Sequence variants of a nanobody modelled against ribosomal protein uL23

The target was large ribosomal subunit protein uL23 from Eubacteriales: MKAAQDIILKPIITEKSMDFLPLGKYTFKVAKDANKLEIAKAVEELFDVQVEKVHTMNCRGRVKRVGRYVGKTADWKKAIVTVSKDPKPGKDGKKRKSTIEFFDGMY

The starting nanobody, numbered sequentially along its chain, was: EVQLVESGGGVVQPGGSLRLSCAASGFTVSDEWMYWYRQAAGIERELIASIYRDGDTSYVDSVKGRFTISRDNSENTMYLQMNSLRAEDTGLYYCTAFVRRRSGSKSRYKQYWGQGTLVTVSS

Predicted structure:
Amino acid sequence: MKAAQDIILKPIITEKSMDFLPLGKYTFKVAKDANKLEIAKAVEELFDVQVEKVHTMNCRGRVKRVGRYVGKTADWKKAIVTVSKDPKPGKDGKKRKSTIEFFDGMY
Amino acid sequence: EVQLVESGGGVVQPGGSLRLSCAASGFTVSDEWMYWYRQAAGIERELIASIYRDGDTSYVDSVKGRFTISRDNSENTMYLQMNSLRAEDTGLYYCTAFVRRRSGSKSRYKQYWGQGTLVTVSS
């Protein structure tokens, strides 16, 4: 069972993914073997949010040079995570967040 | 205790270069997501560059090709090399990191900010 930080590898920041932010949708590179349930739980743990939906996509690796070798980067998985704008309190009774903060500073 | 301290700002002519440093303590720079933001007068902070655990980087279009984010794990420091500076690059530059904080069996990210270093590009 992977730790949450090993499931959610990095945010994906592009023009398209930034257009999704007002809709409460956040795009991540995720562990290739992670399923939607694992992704949702990891995002909820790391960012203290309620996840409504996860959409995943398989993405092909790209050709890249590494020293004297030419190789292909590994295929990878992308996830678009929809976060509730009106989250219910967590199991400890405390309020959860309605946004993922570091994305909020990008507009 | 997590701290971020920026340095390297100054006054430079258009077309010039500066290298900003962000010295980190309380975490390892290669373990977390780190970013450079800037803030011009009267404008909200904007993300300009990011570096991730796997070493990948990203940039906003306005700085792509001119700025390079990097880190040196032995000095626990993140850098921003700024080339071909323009007047619109003037502003207060912040480094920030999302650092995992453990609470019991769970981890949560908390964002930490430096105090900023001023960059002025003027002729």

All structures and effects on binding were computed predictions, not measurements.

The first candidate carried D56A in CDR2. The starting design could not be placed reliably on the target, so D56 had no assignable contacts. The binder bearing D56A was predicted to engage the target less tightly than the start, which remained the running best. Its placement was also uncertain, leaving the loss unexplained.

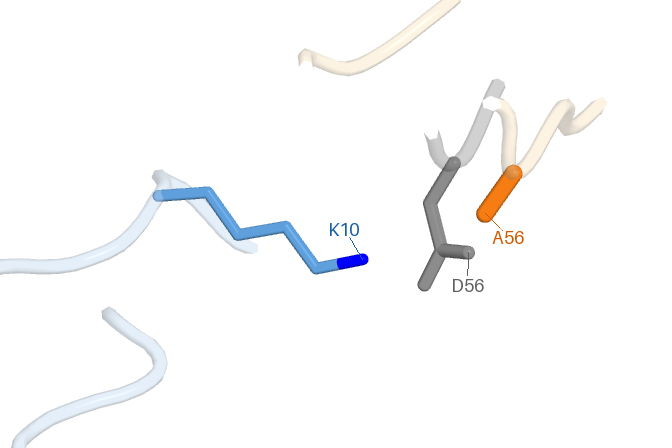
D56A is shown near target K10, with the old side chain in gray, the new one in orange and the target residue in blue. The close-ups each come from a single predicted structure, whose polar contacts are dashed; the text follows the consensus of the predictions, so the two can differ.

R100L replaced a CDR3 arginine whose contacts were likewise unknown. The sequence containing it bound more tightly in the model and became the running best. The binder now adopted a defined position, with L100 against target Q5, suggesting that this spot suited a moderately sized nonpolar side chain better than a long, charged one.

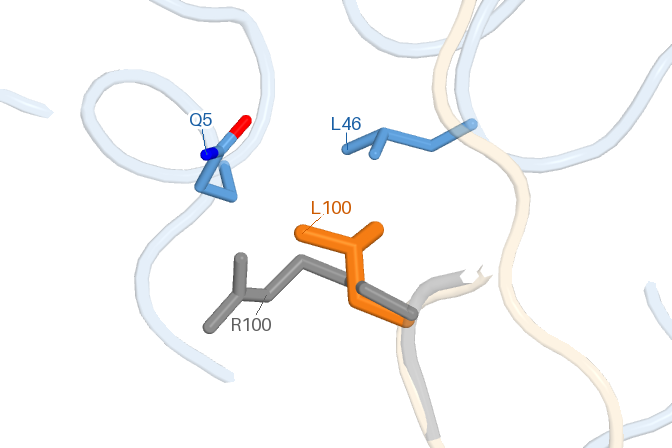
R100L is shown with target Q5 and L46.

S58Y/F98W changed a CDR2 serine with no consistent partner and a CDR3 phenylalanine that lay against target E101 and F102. The variant's predicted affinity was higher than that of the running best, and both changes were kept. Y58 reached target I13, while W98 retained only target E101. Covering the hydrophobic isoleucine plausibly helped, although the two changes were not separated.

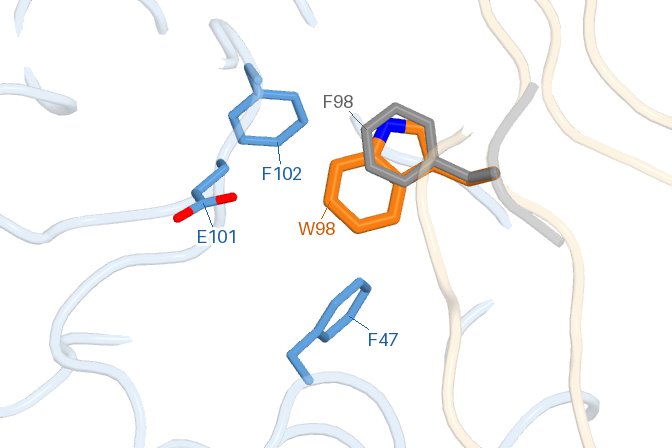
F98W is shown with target F47, E101 and F102.

L100R returned arginine to the position where leucine met target Q5. The binder was now expected to bind far less readily, and leucine was retained. The complex no longer had a reliable arrangement, which again suggested that arginine fitted poorly here, even with Y58 and W98 in the binder.

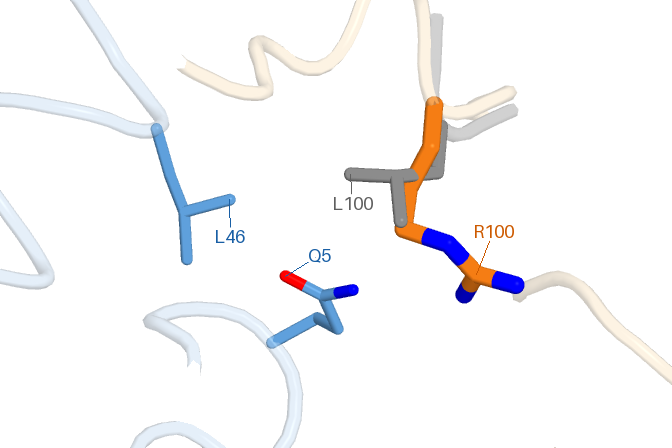
L100R is shown with target Q5 and L46.

R53S/W98H altered a CDR2 arginine that hydrogen-bonded to the backbone of target Q5 and L9, and the tryptophan beside target E101. This binder was modelled to engage the target more tightly and became the running best. S53 had no lasting contact, H98 touched target F102 and hydrogen-bonded to its backbone, and binder D54 settled against target K10. Less bulk at 98 or less positive charge near that lysine could have been responsible.

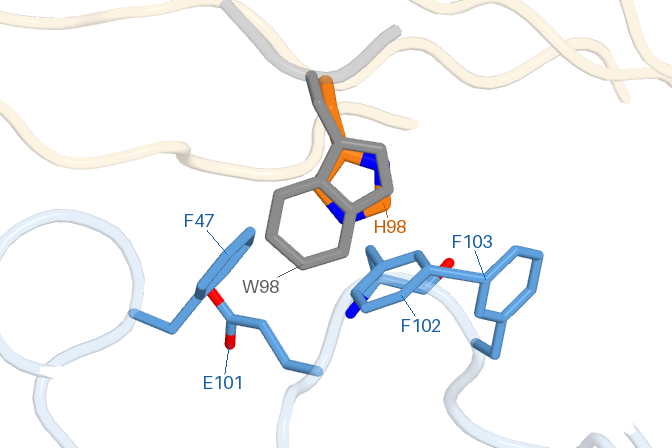
W98H is shown with target F47, E101, F102 and F103.

S105T/S107L changed two CDR3 serines: S105 grazed target E45, and S107 hydrogen-bonded to it through the binder's backbone. The resulting sequence was predicted to bind more loosely and was set aside. T105 had no stable partner, and L107 only brushed target Q5, E45 and L46, without the hydrogen bond. Either larger side chain may have displaced the loop.

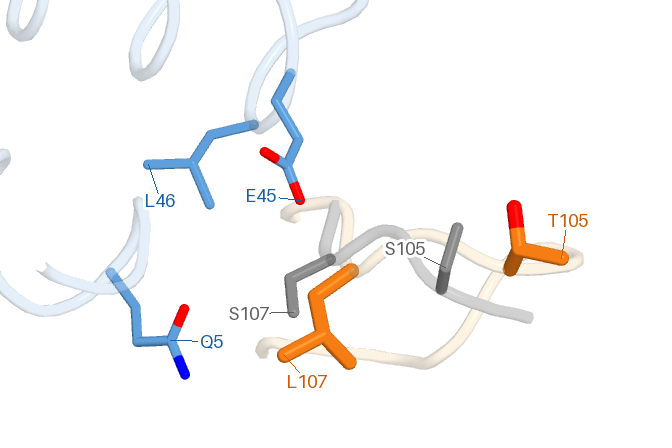
S105T and S107L are shown with target Q5, E45 and L46.

L100F put an aromatic ring in place of the leucine resting on target Q5. Computed affinity was far lower than that of the running best, so leucine stayed. F100 touched target Q5 and L46, binder Y58 reached target T14, and binder K106 exchanged its contact with target E45 for a salt bridge to target D92. Binder L47 also lost target M106. Such scattered effects suggested that the ring shifted the whole binder.

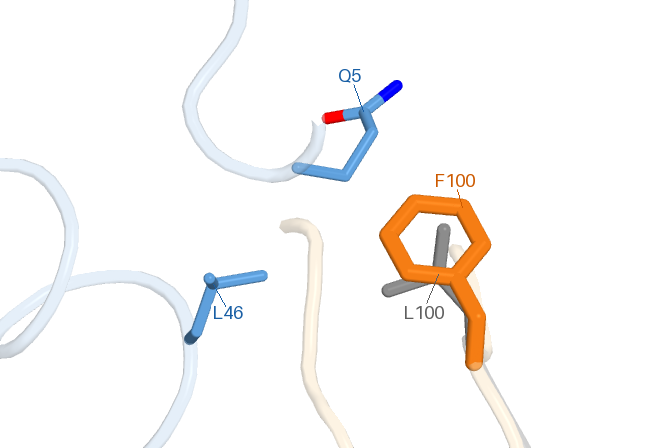
L100F is shown with target Q5 and L46.

H98V replaced the histidine that touched target F102 and hydrogen-bonded to its backbone. The binder was now predicted to bind far more readily and became the running best. V98 kept the nonpolar contact without the hydrogen bond. Binder Y35, Y37 and R108 gained contacts with target M106, G105 and E45, respectively, while binder L47 lost target I13. A compact hydrophobic residue probably let the neighbouring surfaces fit more closely, outweighing the lost bond.

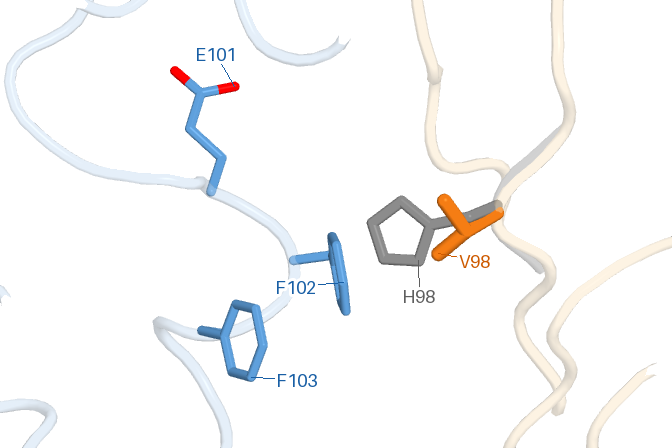
H98V is shown with target E101, F102 and F103.

D56Q exchanged an aspartate that formed a salt bridge with target K10 for a neutral amide. The binder bearing it engaged the target much less tightly in the model and was dropped. Q56 still hydrogen-bonded to the lysine, implying that a neutral bond could not substitute for charge pairing. The earlier D56A result fitted this reading.

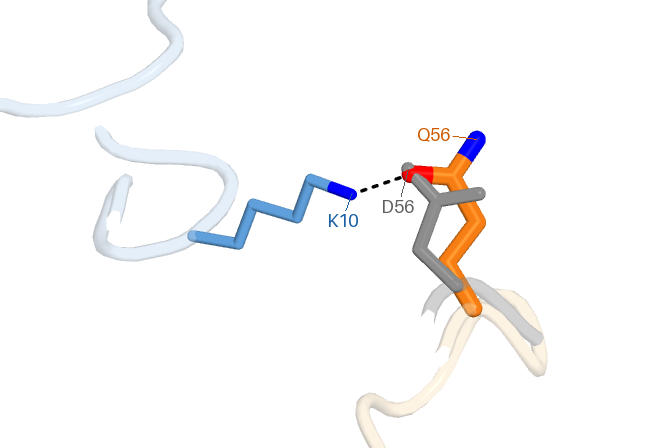
D56Q is shown with target K10.

V98F/R108H changed the valine against target F102 and a CDR3 arginine that lay along target E45 and D48, hydrogen-bonding to the former's backbone and forming a salt bridge with the latter. The sequence was predicted to bind far more loosely and was not kept. F98 touched target E101 and F102, and H108 only target L46. Binder Y37 traded target G105 for a hydrogen bond to the target F102 backbone, while binder Y35 and Q111 lost target M106 and F102, respectively. Renewed bulk and the missing salt bridge may both have contributed.

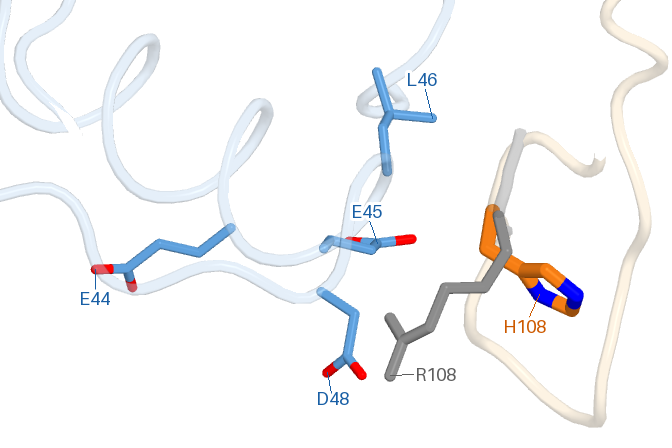
R108H is shown with target E44, E45, L46 and D48.

Y58N/R108P replaced the tyrosine on target I13 and the same arginine beside target E45 and D48. Expected affinity was far below that of the running best, which stood. No dependable arrangement emerged, so contacts could not explain the result. In general, proline restricts a loop's backbone, and asparagine offers little nonpolar surface.

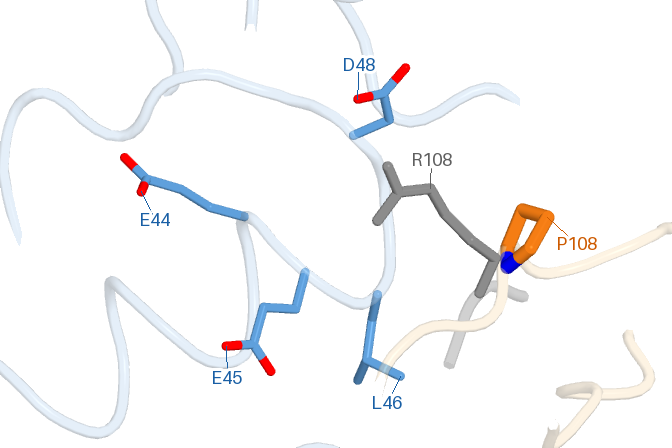
R108P is shown with target E44, E45, L46 and D48.

Y58S/Q111K altered that tyrosine on target I13 together with a CDR3 glutamine touching target F102. The binder was now computed to bind less readily, and neither change was adopted. S58 made no persistent contact, whereas K111 stayed against target F102 and hydrogen-bonded to its backbone. Binder W33 also gained contact with target L9, including a bond to its backbone. Uncovering target I13 was a likely cost, though the lysine could not be excluded.

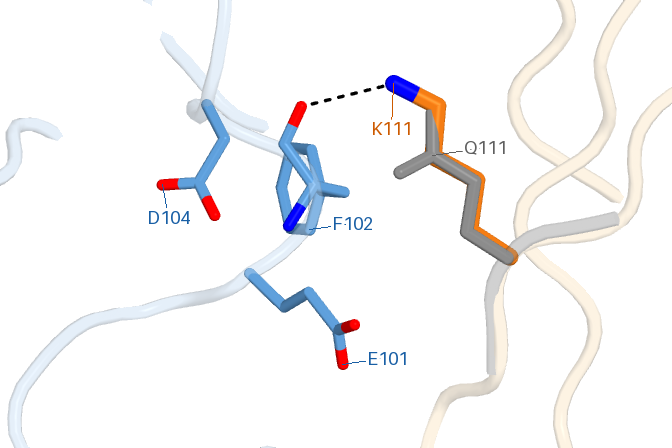
Q111K is shown with target E101, F102 and D104.

D54Q/L100N placed amides where a CDR2 aspartate had formed a salt bridge with target K10 and leucine had met target Q5. This binder was predicted to engage the target far less tightly and was discarded. It could not be positioned with confidence. Loss of the charge, the nonpolar contact or both may have been the cause.

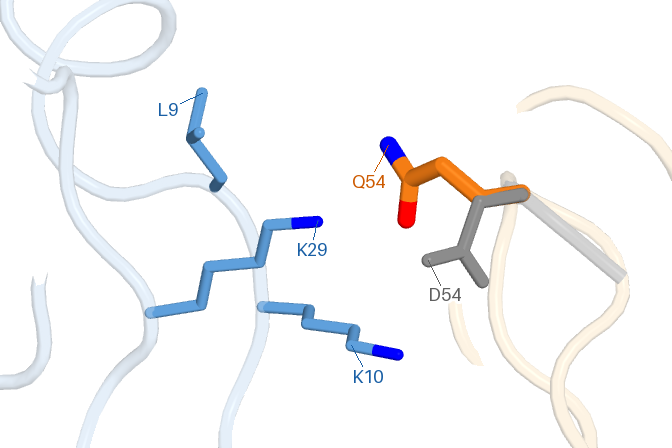
D54Q, overlaid on the earlier design's pose, is shown with target L9, K10 and K29.

D54W/S107Y changed the same aspartate at target K10 and the serine whose backbone bonded to target E45. The sequence containing these aromatic residues bound far more loosely in the model, leaving the running best unchanged. Its position was unresolved, so crowding by the rings and removal of the salt bridge remained only possible explanations.

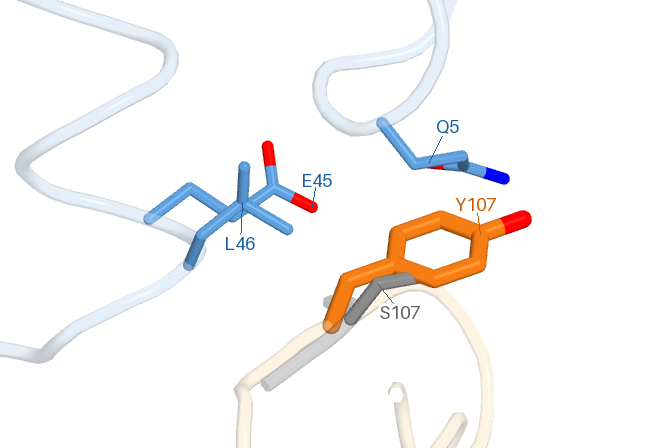
S107Y, overlaid on the earlier design's pose, is shown with target Q5, E45 and L46.

K106H replaced a CDR3 lysine lying against target E45. Predicted affinity was about the same as that of the running best, and lysine was retained. H106 preserved the contact, suggesting that it did not depend on a full positive charge.

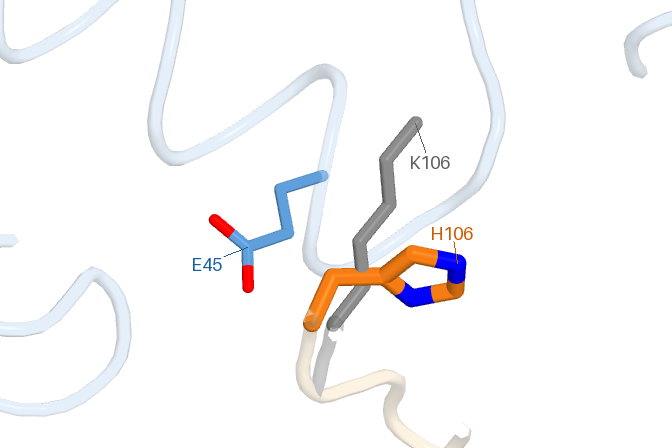
K106H is shown with target E45.

D54E lengthened the aspartate paired with target K10 by one methylene group while keeping its charge. The binder was now expected to bind much less readily, and aspartate stayed. E54 lost that lysine and only skimmed target K29. The salt bridge apparently depended on side-chain length as well as charge.

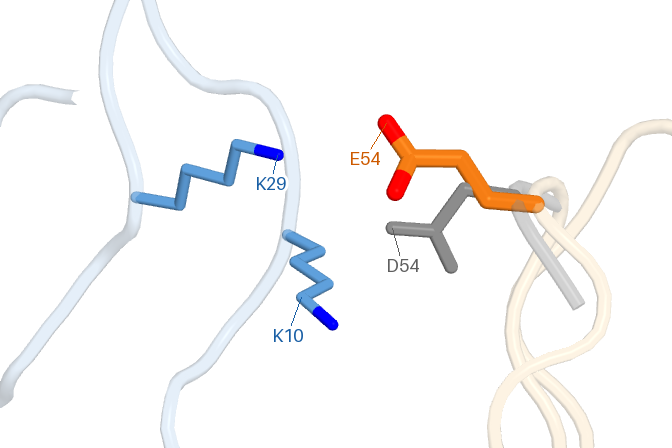
D54E is shown with target K10 and K29.

Y58F removed the hydroxyl from the tyrosine on target I13. The binder bearing it was modelled to engage the target about as tightly as the running best, which was kept. F58 touched target I13, T14 and M18, while binder R108 no longer rested against target E45. The ring therefore seemed to matter more than its hydroxyl.

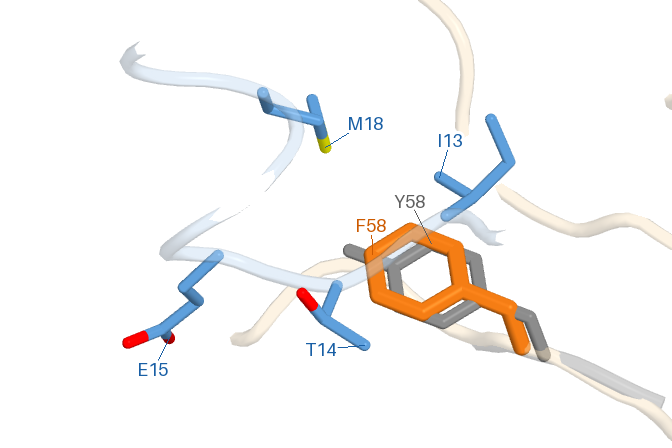
Y58F is shown with target I13, T14, E15 and M18.

The best design overall carried R53S/S58Y/F98V/R100L, had a confidently modelled interface and was predicted to bind far more tightly than the start. Its sequence was: EVQLVESGGGVVQPGGSLRLSCAASGFTVSDEWMYWYRQAAGIERELIASIYSDGDTYYVDSVKGRFTISRDNSENTMYLQMNSLRAEDTGLYYCTAVVLRRSGSKSRYKQYWGQGTLVTVSS

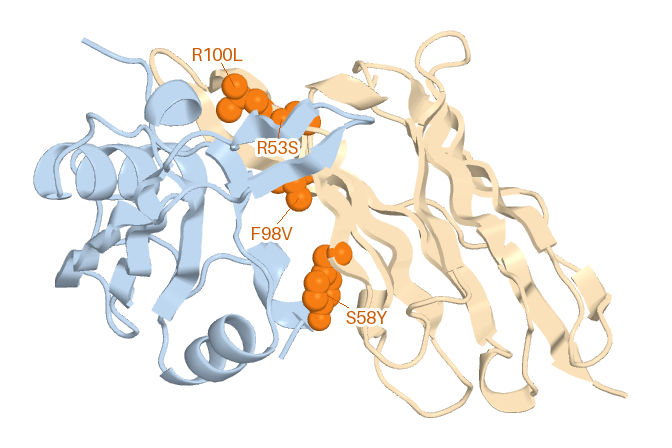
The whole final complex is shown with the target in pale blue, the binder in pale orange and side chains differing from the start as orange spheres.

Taken together, the predictions favored aspartates at binder positions 54 and 56 to pair with target K10, a compact hydrophobic residue at 98 against target F102, and leucine at 100 against target Q5. They also favored an aromatic ring at 58 over target I13 and arginine at 108 beside target E45 and D48, although that evidence came mostly from paired changes. Position 106 accepted lysine or histidine.

Several aromatic residues of the binder also carried the modelled interface but were never varied. W33 and Y52 met target K10 and P11, with W33 also reaching target F47 and F102. Y35 covered target F102 and M106, and Y109 lay on target L46 and F47, forming a backbone-to-backbone hydrogen bond with the leucine.

The predictions argued against neutralizing binder D56, lengthening D54, or placing arginine or phenylalanine at 100. Less directly, they disfavored bulky rings at 98 and enlarging S105 and S107 together. Overall, they rewarded side chains of fitting size and well-placed charge over added bulk or extra hydrogen bonds.